Researcher: The surface this minibinder covers is a patch of helices, strands and loops on the restriction system protein Mrr-like N-terminal domain-containing protein from Mesorhizobium.

The target sequence is: MRTLEYDLIMPALKILADSEHPETGMTTAELAKKLREQIKPTAEDREPLQGRKDDRLSQVIRNLVSHRTLERRGLATYYKNPLTGRGHYRLTAMGNRTLSEARNDR

The starting binder is: GEAERRAFDDEMRMFDGDVANHEADLREAVARGQPELYPEKKEYIEVYIDLMRDILFDAGFSPELMAEYRRARRRAARRYERLARKLLREAGQ

In silico complex, binder last:
Amino acid sequence: MRTLEYDLIMPALKILADSEHPETGMTTAELAKKLREQIKPTAEDREPLQGRKDDRLSQVIRNLVSHRTLERRGLATYYKNPLTGRGHYRLTAMGNRTLSEARNDR
Amino acid sequence: GEAERRAFDDEMRMFDGDVANHEADLREAVARGQPELYPEKKEYIEVYIDLMRDILFDAGFSPELMAEYRRARRRAARRYERLARKLLREAGQ
Repeated sequence: MRTLEYDLIMPALKILADSEHPETGMTTAELAKKLREQIKPTAEDREPLQGRKDDRLSQVIRNLVSHRTLERRGLATYYKNPLTGRGHYRLTAMGNRTLSEARNDR
Repeated sequence: GEAERRAFDDEMRMFDGDVANHEADLREAVARGQPELYPEKKEYIEVYIDLMRDILFDAGFSPELMAEYRRARRRAARRYERLARKLLREAGQ
């Protein structure tokens, strides 16, 4: 079983919600790093990409960020800090509600 | 040093592969008759390039190596733009 981009959405929302400054969000690089740290890779996730040192999971994580999946679904806003040029994701109200509903649903 | 150069070259091989994947994604969109997705696909590679810059910076690569990345970024952006112009022209856009 392989981790899909869709499978990363809820973990990403949790990471953003648990950040020290949820009102300003988290850099895309930090989000990618925390996703890589927290997702338990399957055997298929660890398969190397041909001719590359990274694996499928790392590529799927980068795709989540670059495709702006959270923003396209209305769950987070992508923006660039004008002073540093660094990209960020910050939860929207819908993103917070979606996470809250998932945490309360048993 | 030699270890830093080797690590950077490994990152650049991954960068080149990811750029090629973004190019293939655009080719596929145009081949499926969806050239109107070009602005969205262009945005994806731009976010990717910024993400890689930030990852490399956070890894602590030297200013000289970061300058190499910036040049590679410019080349990738120009190559992507040339590809896009060619594909969109051939699709009658």

How do the two meet?

Modeller: The binder's first helix lies against the target loop running from Arg52 to Asp54. Its second helix crosses the target's Val65, Ser66 and Arg68 and reaches the strands carrying Lys80 and Arg86. All the structures and outcomes here come from computational predictions assessed at the interface, and none is measured. Each step makes one edit to the baseline, meaning the best design so far.

Researcher: What does Asp58Thr do, in the binder's second helix?

Modeller: It is computed to be unfavorable. Asp58 forms a salt bridge with the target's Arg86, which the uncharged threonine only grazes. The binder's Asp50 gains packing against target Lys80, but its Arg53 loses a hydrogen bond to the backbone of target Gly85. The missing charge pair is the likely cost, and Asp58 stays.

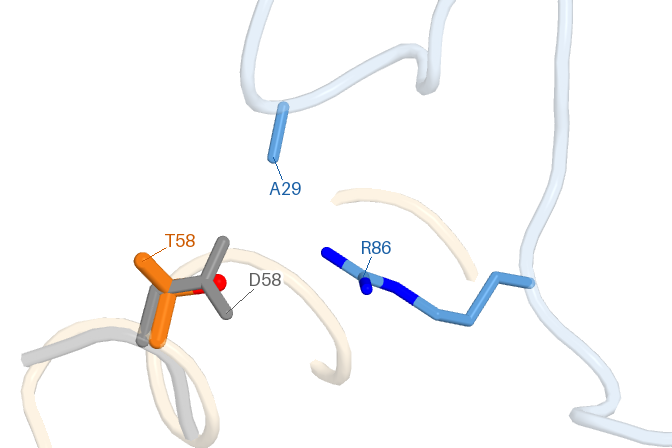
Asp58Thr near target Ala29 and Arg86, with the old side chain in gray, the new one in orange and target residues in blue. Each close-up shows one of several predicted models, with close polar atoms joined by dashes; a bond that most other predictions lack is treated as absent in the text.

Researcher: What about Val47Trp, earlier in that helix?

Modeller: That edit is computed to be strongly unfavorable. Val47 nestles among the target's Val65, Ser66, Arg68 and Tyr78. With tryptophan, the binder cannot be placed reliably, so there are no new contacts to interpret. The large indole ring probably needs more room than this site offers.

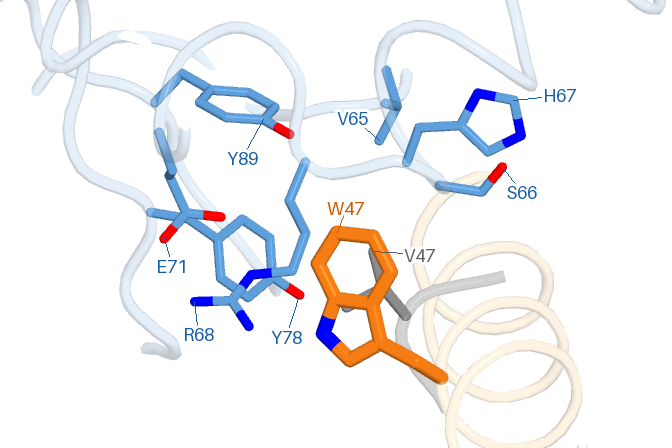
Val47Trp among target residues including Val65, Ser66, Arg68 and Tyr78.

Researcher: And Val47Thr at the same position?

Modeller: This step is computed to be favorable, and Thr47 enters the baseline. Threonine has nearly the shape of valine, with a hydroxyl replacing one methyl group. It still rests against target Ser66 and Tyr78, and trades packing on Val65 and Arg68 for a hydrogen bond to Arg68. The binder's Met14 also picks up contact with target Arg62. Adding a polar partner without adding bulk seems to suit this site.

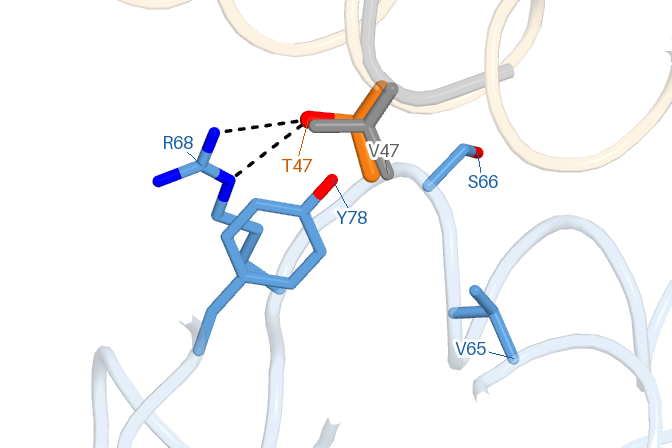
Val47Thr with target Val65, Ser66, Arg68 and Tyr78.

Researcher: How does Tyr48Gln fare, one residue along?

Modeller: It is computed to be unfavorable by a wide margin. Tyr48 only brushes target Arg62 and Ser66, whereas glutamine packs against Ser66 and hydrogen bonds to it. Meanwhile, the binder's Tyr44 loses its hydrogen bond to target Arg72. The ring at 48 may help position its neighbors, so a new hydrogen bond has to be weighed against what shifts around it.

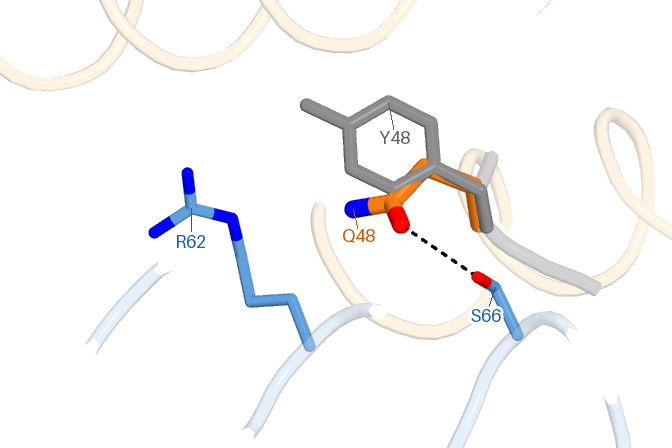
Tyr48Gln beside target Arg62 and Ser66.

Researcher: In the binder's first helix, what comes of Arg13Leu?

Modeller: The edit is computed to be neutral, and the baseline keeps arginine. Both side chains just skim the target's Gly51 and Arg52. Swapping a positive charge for a hydrophobic group makes little difference, presumably because this position lies at the fringe of the interface.

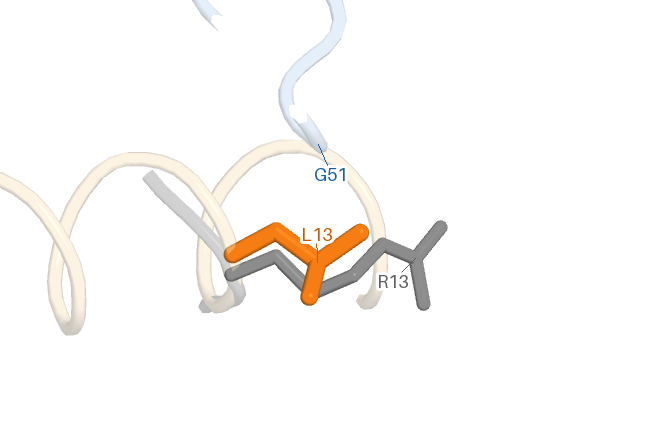
Arg13Leu near target Gly51.

Researcher: Back in the second helix, what does Asp50Ser do?

Modeller: Serine there is computed to be highly unfavorable. Asp50 makes a salt bridge with Lys80 on a target strand, and the variant has no trustworthy bound arrangement. Serine is shorter and uncharged, which suggests that a hydroxyl cannot stand in for the carboxylate.

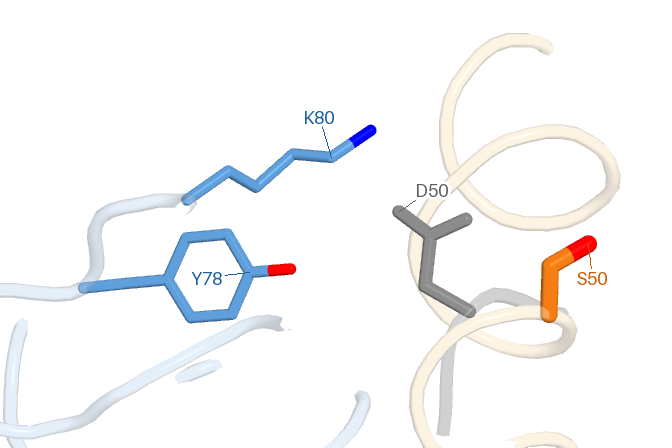
Asp50Ser laid onto the baseline's pose, with target Tyr78 and Lys80.

Researcher: And a larger side chain, with Asp50Tyr?

Modeller: That too is computed to be strongly unfavorable. Tyrosine has no negative charge to offer target Lys80, and the binder's placement again becomes uncertain. Since a small and a large replacement both fare badly, the simplest inference is that the charge matters. Asp50 remains.

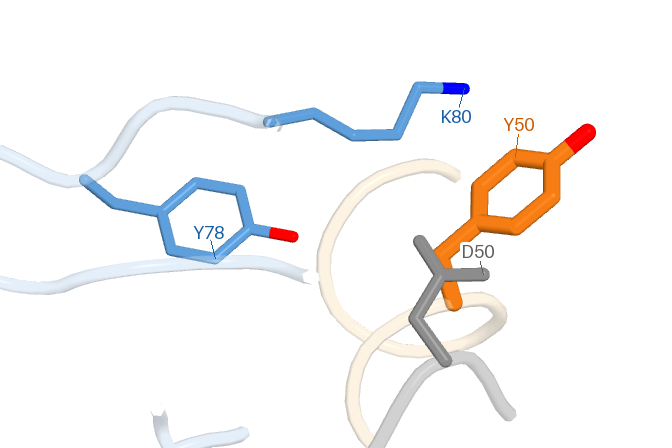
Asp50Tyr next to target Tyr78 and Lys80.

Researcher: What happens with Met14Tyr, in the first helix?

Modeller: It is computed to be unfavorable. Met14 lies against target Arg52, Asp54 and Arg62, touching both the loop and a helix. Tyrosine keeps Arg52 and Asp54, adds Lys53 and hydrogen bonds to the backbone of target Asp54, but gives up Arg62. Flexible methionine may fit between loop and helix better than a rigid ring, and it stays.

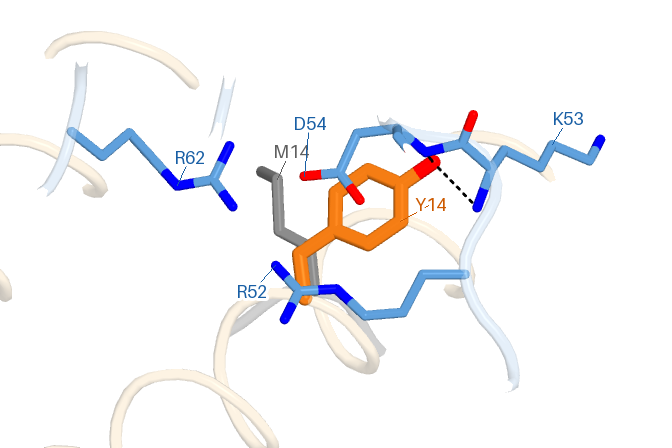
Met14Tyr with target Arg52, Lys53, Asp54 and Arg62.

Researcher: Returning to binder position 58, how does Asp58Gln compare?

Modeller: Glutamine is computed to be very unfavorable. Its neutral amide cannot reproduce aspartate's salt bridge to target Arg86, and the prediction no longer settles on a dependable pose. Together with the threonine result, this points to a need for negative charge here.

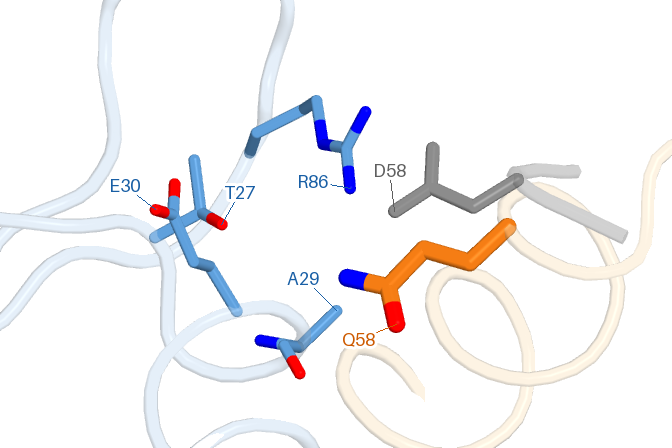
Asp58Gln laid onto the baseline's pose, with target Thr27, Ala29, Glu30 and Arg86.

Researcher: Arg53Gly removes a side chain from the second helix. What follows?

Modeller: The effect is computed to be neutral. Arg53 hydrogen bonds to the backbone of target Gly85, but also sits near the positive charge of target Lys80. Glycine makes no consistent contact with the target. Losing the bond and relieving the repulsion may roughly cancel. The baseline keeps Arg53.

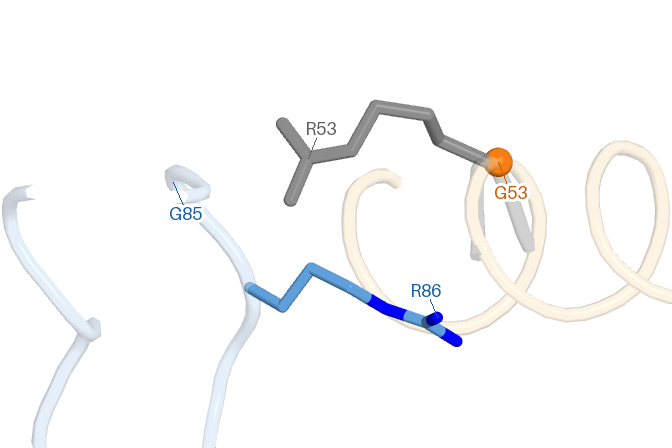
Arg53Gly near target Gly85 and Arg86.

Researcher: What about Thr47Met?

Modeller: Against the baseline, it is computed to be unfavorable. Methionine touches target Val65, Ser66, Arg68 and Tyr78, as valine does, but lacks threonine's hydrogen bond to Arg68. The binder's Glu43 also stops packing against that arginine. Across the variants at 47, a compact side chain with a hydroxyl appears to fit best.

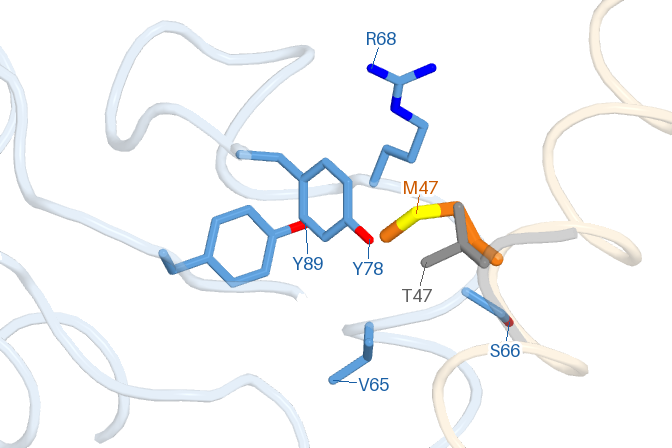
Thr47Met among target Val65, Ser66, Arg68, Tyr78 and Tyr89.

Researcher: How does Met52Ile turn out, also in the second helix?

Modeller: Isoleucine is computed to be favorable and is carried forward alongside Thr47. Both the old and new residues make only glancing contact with target Arg62, so the contacts do not explain the gain. A change in the binder's internal packing is possible, but that is conjecture.

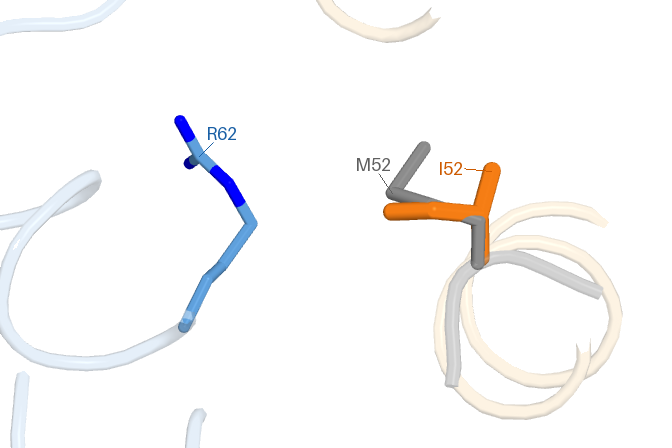
Met52Ile beside target Arg62.

Researcher: And Asp18Leu, in the first helix?

Modeller: This one is computed to be strongly unfavorable. Asp18 forms salt bridges with both Arg52 and Arg62 of the target, while leucine merely leans on Arg62. The surroundings shift too. The binder's Glu11 gains a salt bridge to Arg62, and its Met14 leaves target Arg52 and gains Ser58 and Gln59. Packing is lost between binder Asp10 and target Lys53, and between binder Tyr44 and target Ser66. Aspartate probably anchors this helix between the arginines, and it is retained.

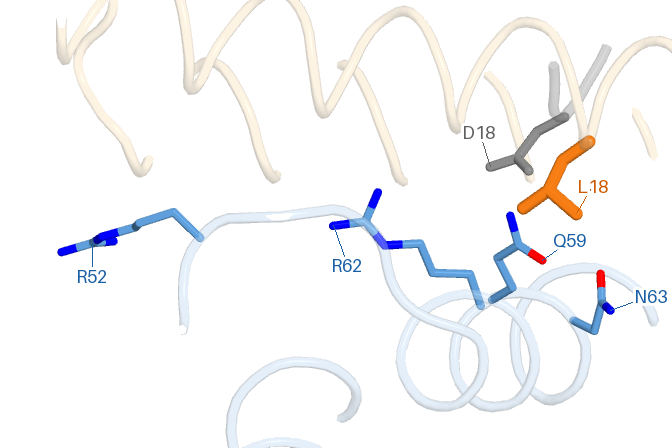
Asp18Leu with target Arg52, Gln59, Arg62 and Asn63.

Researcher: What does Ile52Thr give?

Modeller: The step is computed to be unfavorable, so Ile52 stays. Its faint touch on target Arg62 fades with threonine. The binder's Met14 also loses its packing on Arg62, and its Tyr48 no longer rests on target Ser66. Both isoleucine and threonine branch near the backbone, so the difference may lie in hydrophobic bulk that supports the contacting residues.

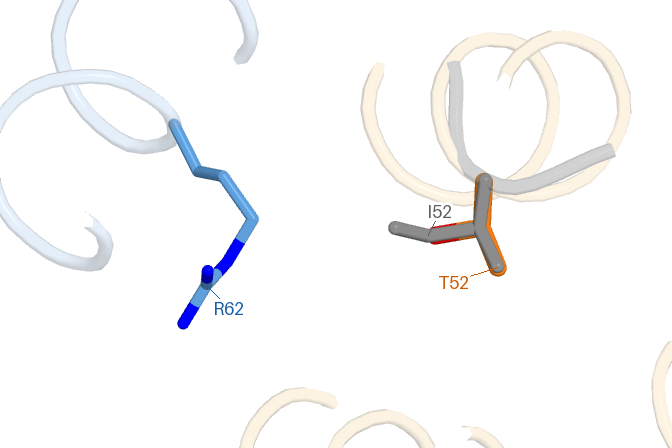
Ile52Thr near target Arg62.

Researcher: How about Tyr44Asn, toward the start of the second helix?

Modeller: It is computed to be favorable, and Asn44 joins the baseline. Asparagine preserves the packing on target Ser66 and His67 and the hydrogen bond to Arg72, though it drops tyrosine's bond to the His67 backbone. The binder's Glu40 now packs against Arg72 and forms a salt bridge with it, while its Glu43 comes near the like charge of target Glu71. The smaller residue may give Arg72 room to pair with Glu40, outweighing those costs.

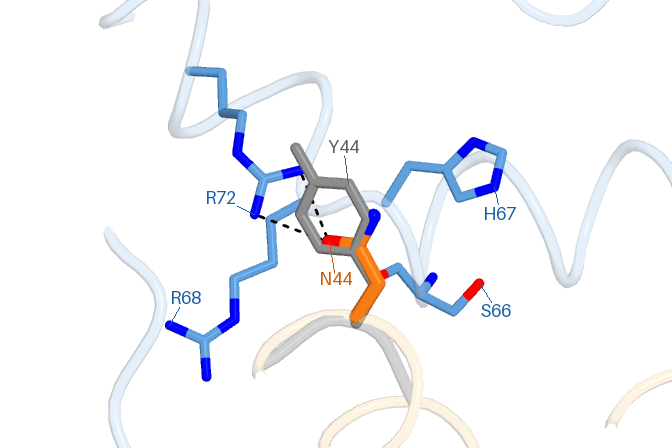
Tyr44Asn with target Ser66, His67, Arg68 and Arg72.

Researcher: Farther along that helix, what is the effect of Ile55Val?

Modeller: It is computed to be neutral, and isoleucine is kept. Either residue only just reaches target Ala29, so trimming one carbon probably removes little from the interface.

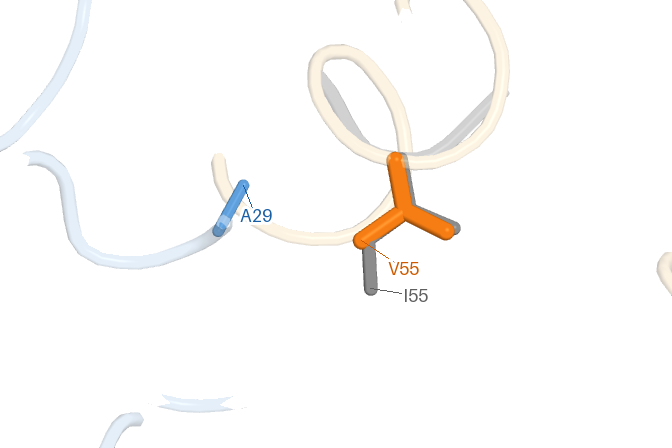
Ile55Val beside target Ala29.

Researcher: And Phe57Met, close by?

Modeller: That swap is also computed to make no real difference. Phenylalanine and methionine each graze target Arg86, suggesting that the aromatic ring has no special role in the contact. The baseline is unchanged.

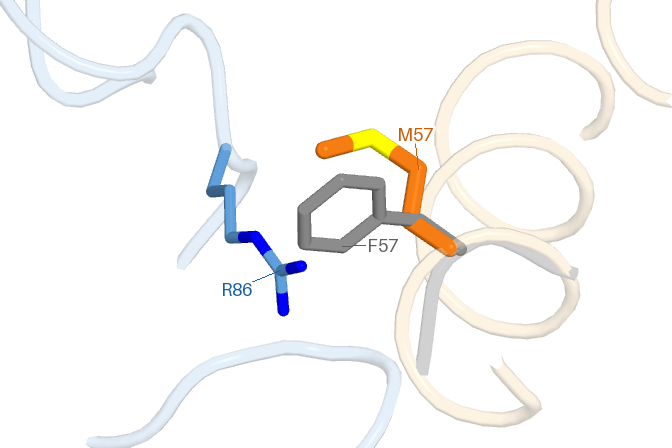
Phe57Met near target Arg86.

Researcher: What happens with Asn44Thr?

Modeller: Threonine is computed to be neutral, so Asn44 stays. It still sits against target Ser66 and His67 but makes no hydrogen bond to Arg72. Elsewhere, binder Ile55 gains packing on target Ala29 and binder Tyr48 loses it on Ser66. The hydrogen bond from position 44 therefore looks dispensable, and modest size may matter more.

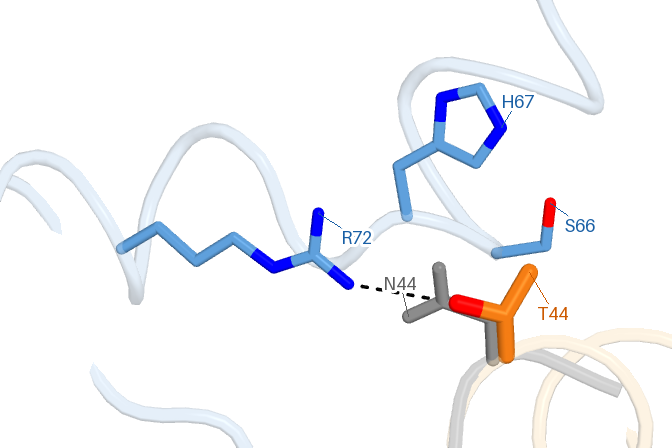
Asn44Thr with target Ser66, His67 and Arg72.

Researcher: Which design is best overall?

Modeller: The one carrying Val47Thr, Met52Ile and Tyr44Asn. It is computed to be far more favorable than the start, and its interface is predicted with confidence.

Its sequence is: GEAERRAFDDEMRMFDGDVANHEADLREAVARGQPELYPEKKENIETYIDLIRDILFDAGFSPELMAEYRRARRRAARRYERLARKLLREAGQ

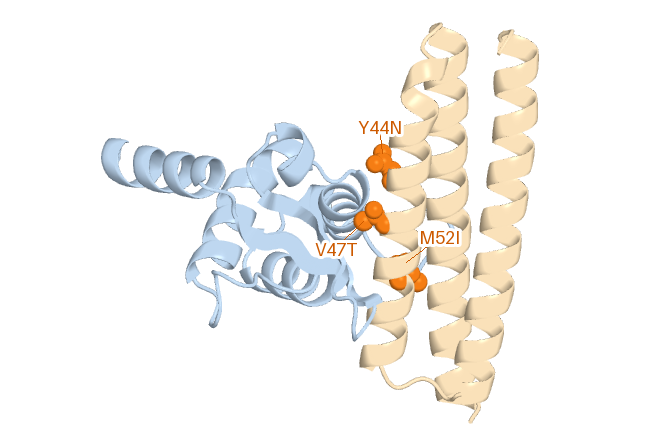
The whole final complex, with the target in pale blue, the binder in pale orange and the side chains of Asn44, Thr47 and Ile52 as orange spheres.

Researcher: So what does this target want from a binder?

Modeller: The predictions favor acidic side chains facing its arginines and lysines. The clearest cases are binder Asp18 with target Arg52 and Arg62, Asp50 with target Lys80, and Asp58 with target Arg86. The binder's Glu40, Glu43 and Asp54 add salt bridges, and its Leu51 covers target Thr28, Ala29, Arg62 and Val65, although no step tests those positions.

Around the target's Ser66, the predictions favor compact polar residues on the binder: threonine at 47, and asparagine or threonine at 44. They also prefer flexible methionine at 14, tyrosine at 48 and hydrophobic isoleucine at 52, the last two despite limited direct contact. Binder positions 13, 53, 55 and 57 tolerate the replacements tried. What they disfavor is removing the charge at 18, 50 or 58, putting a bulkier side chain at 47 or tyrosine at 14, and using smaller polar residues at 48 or 52.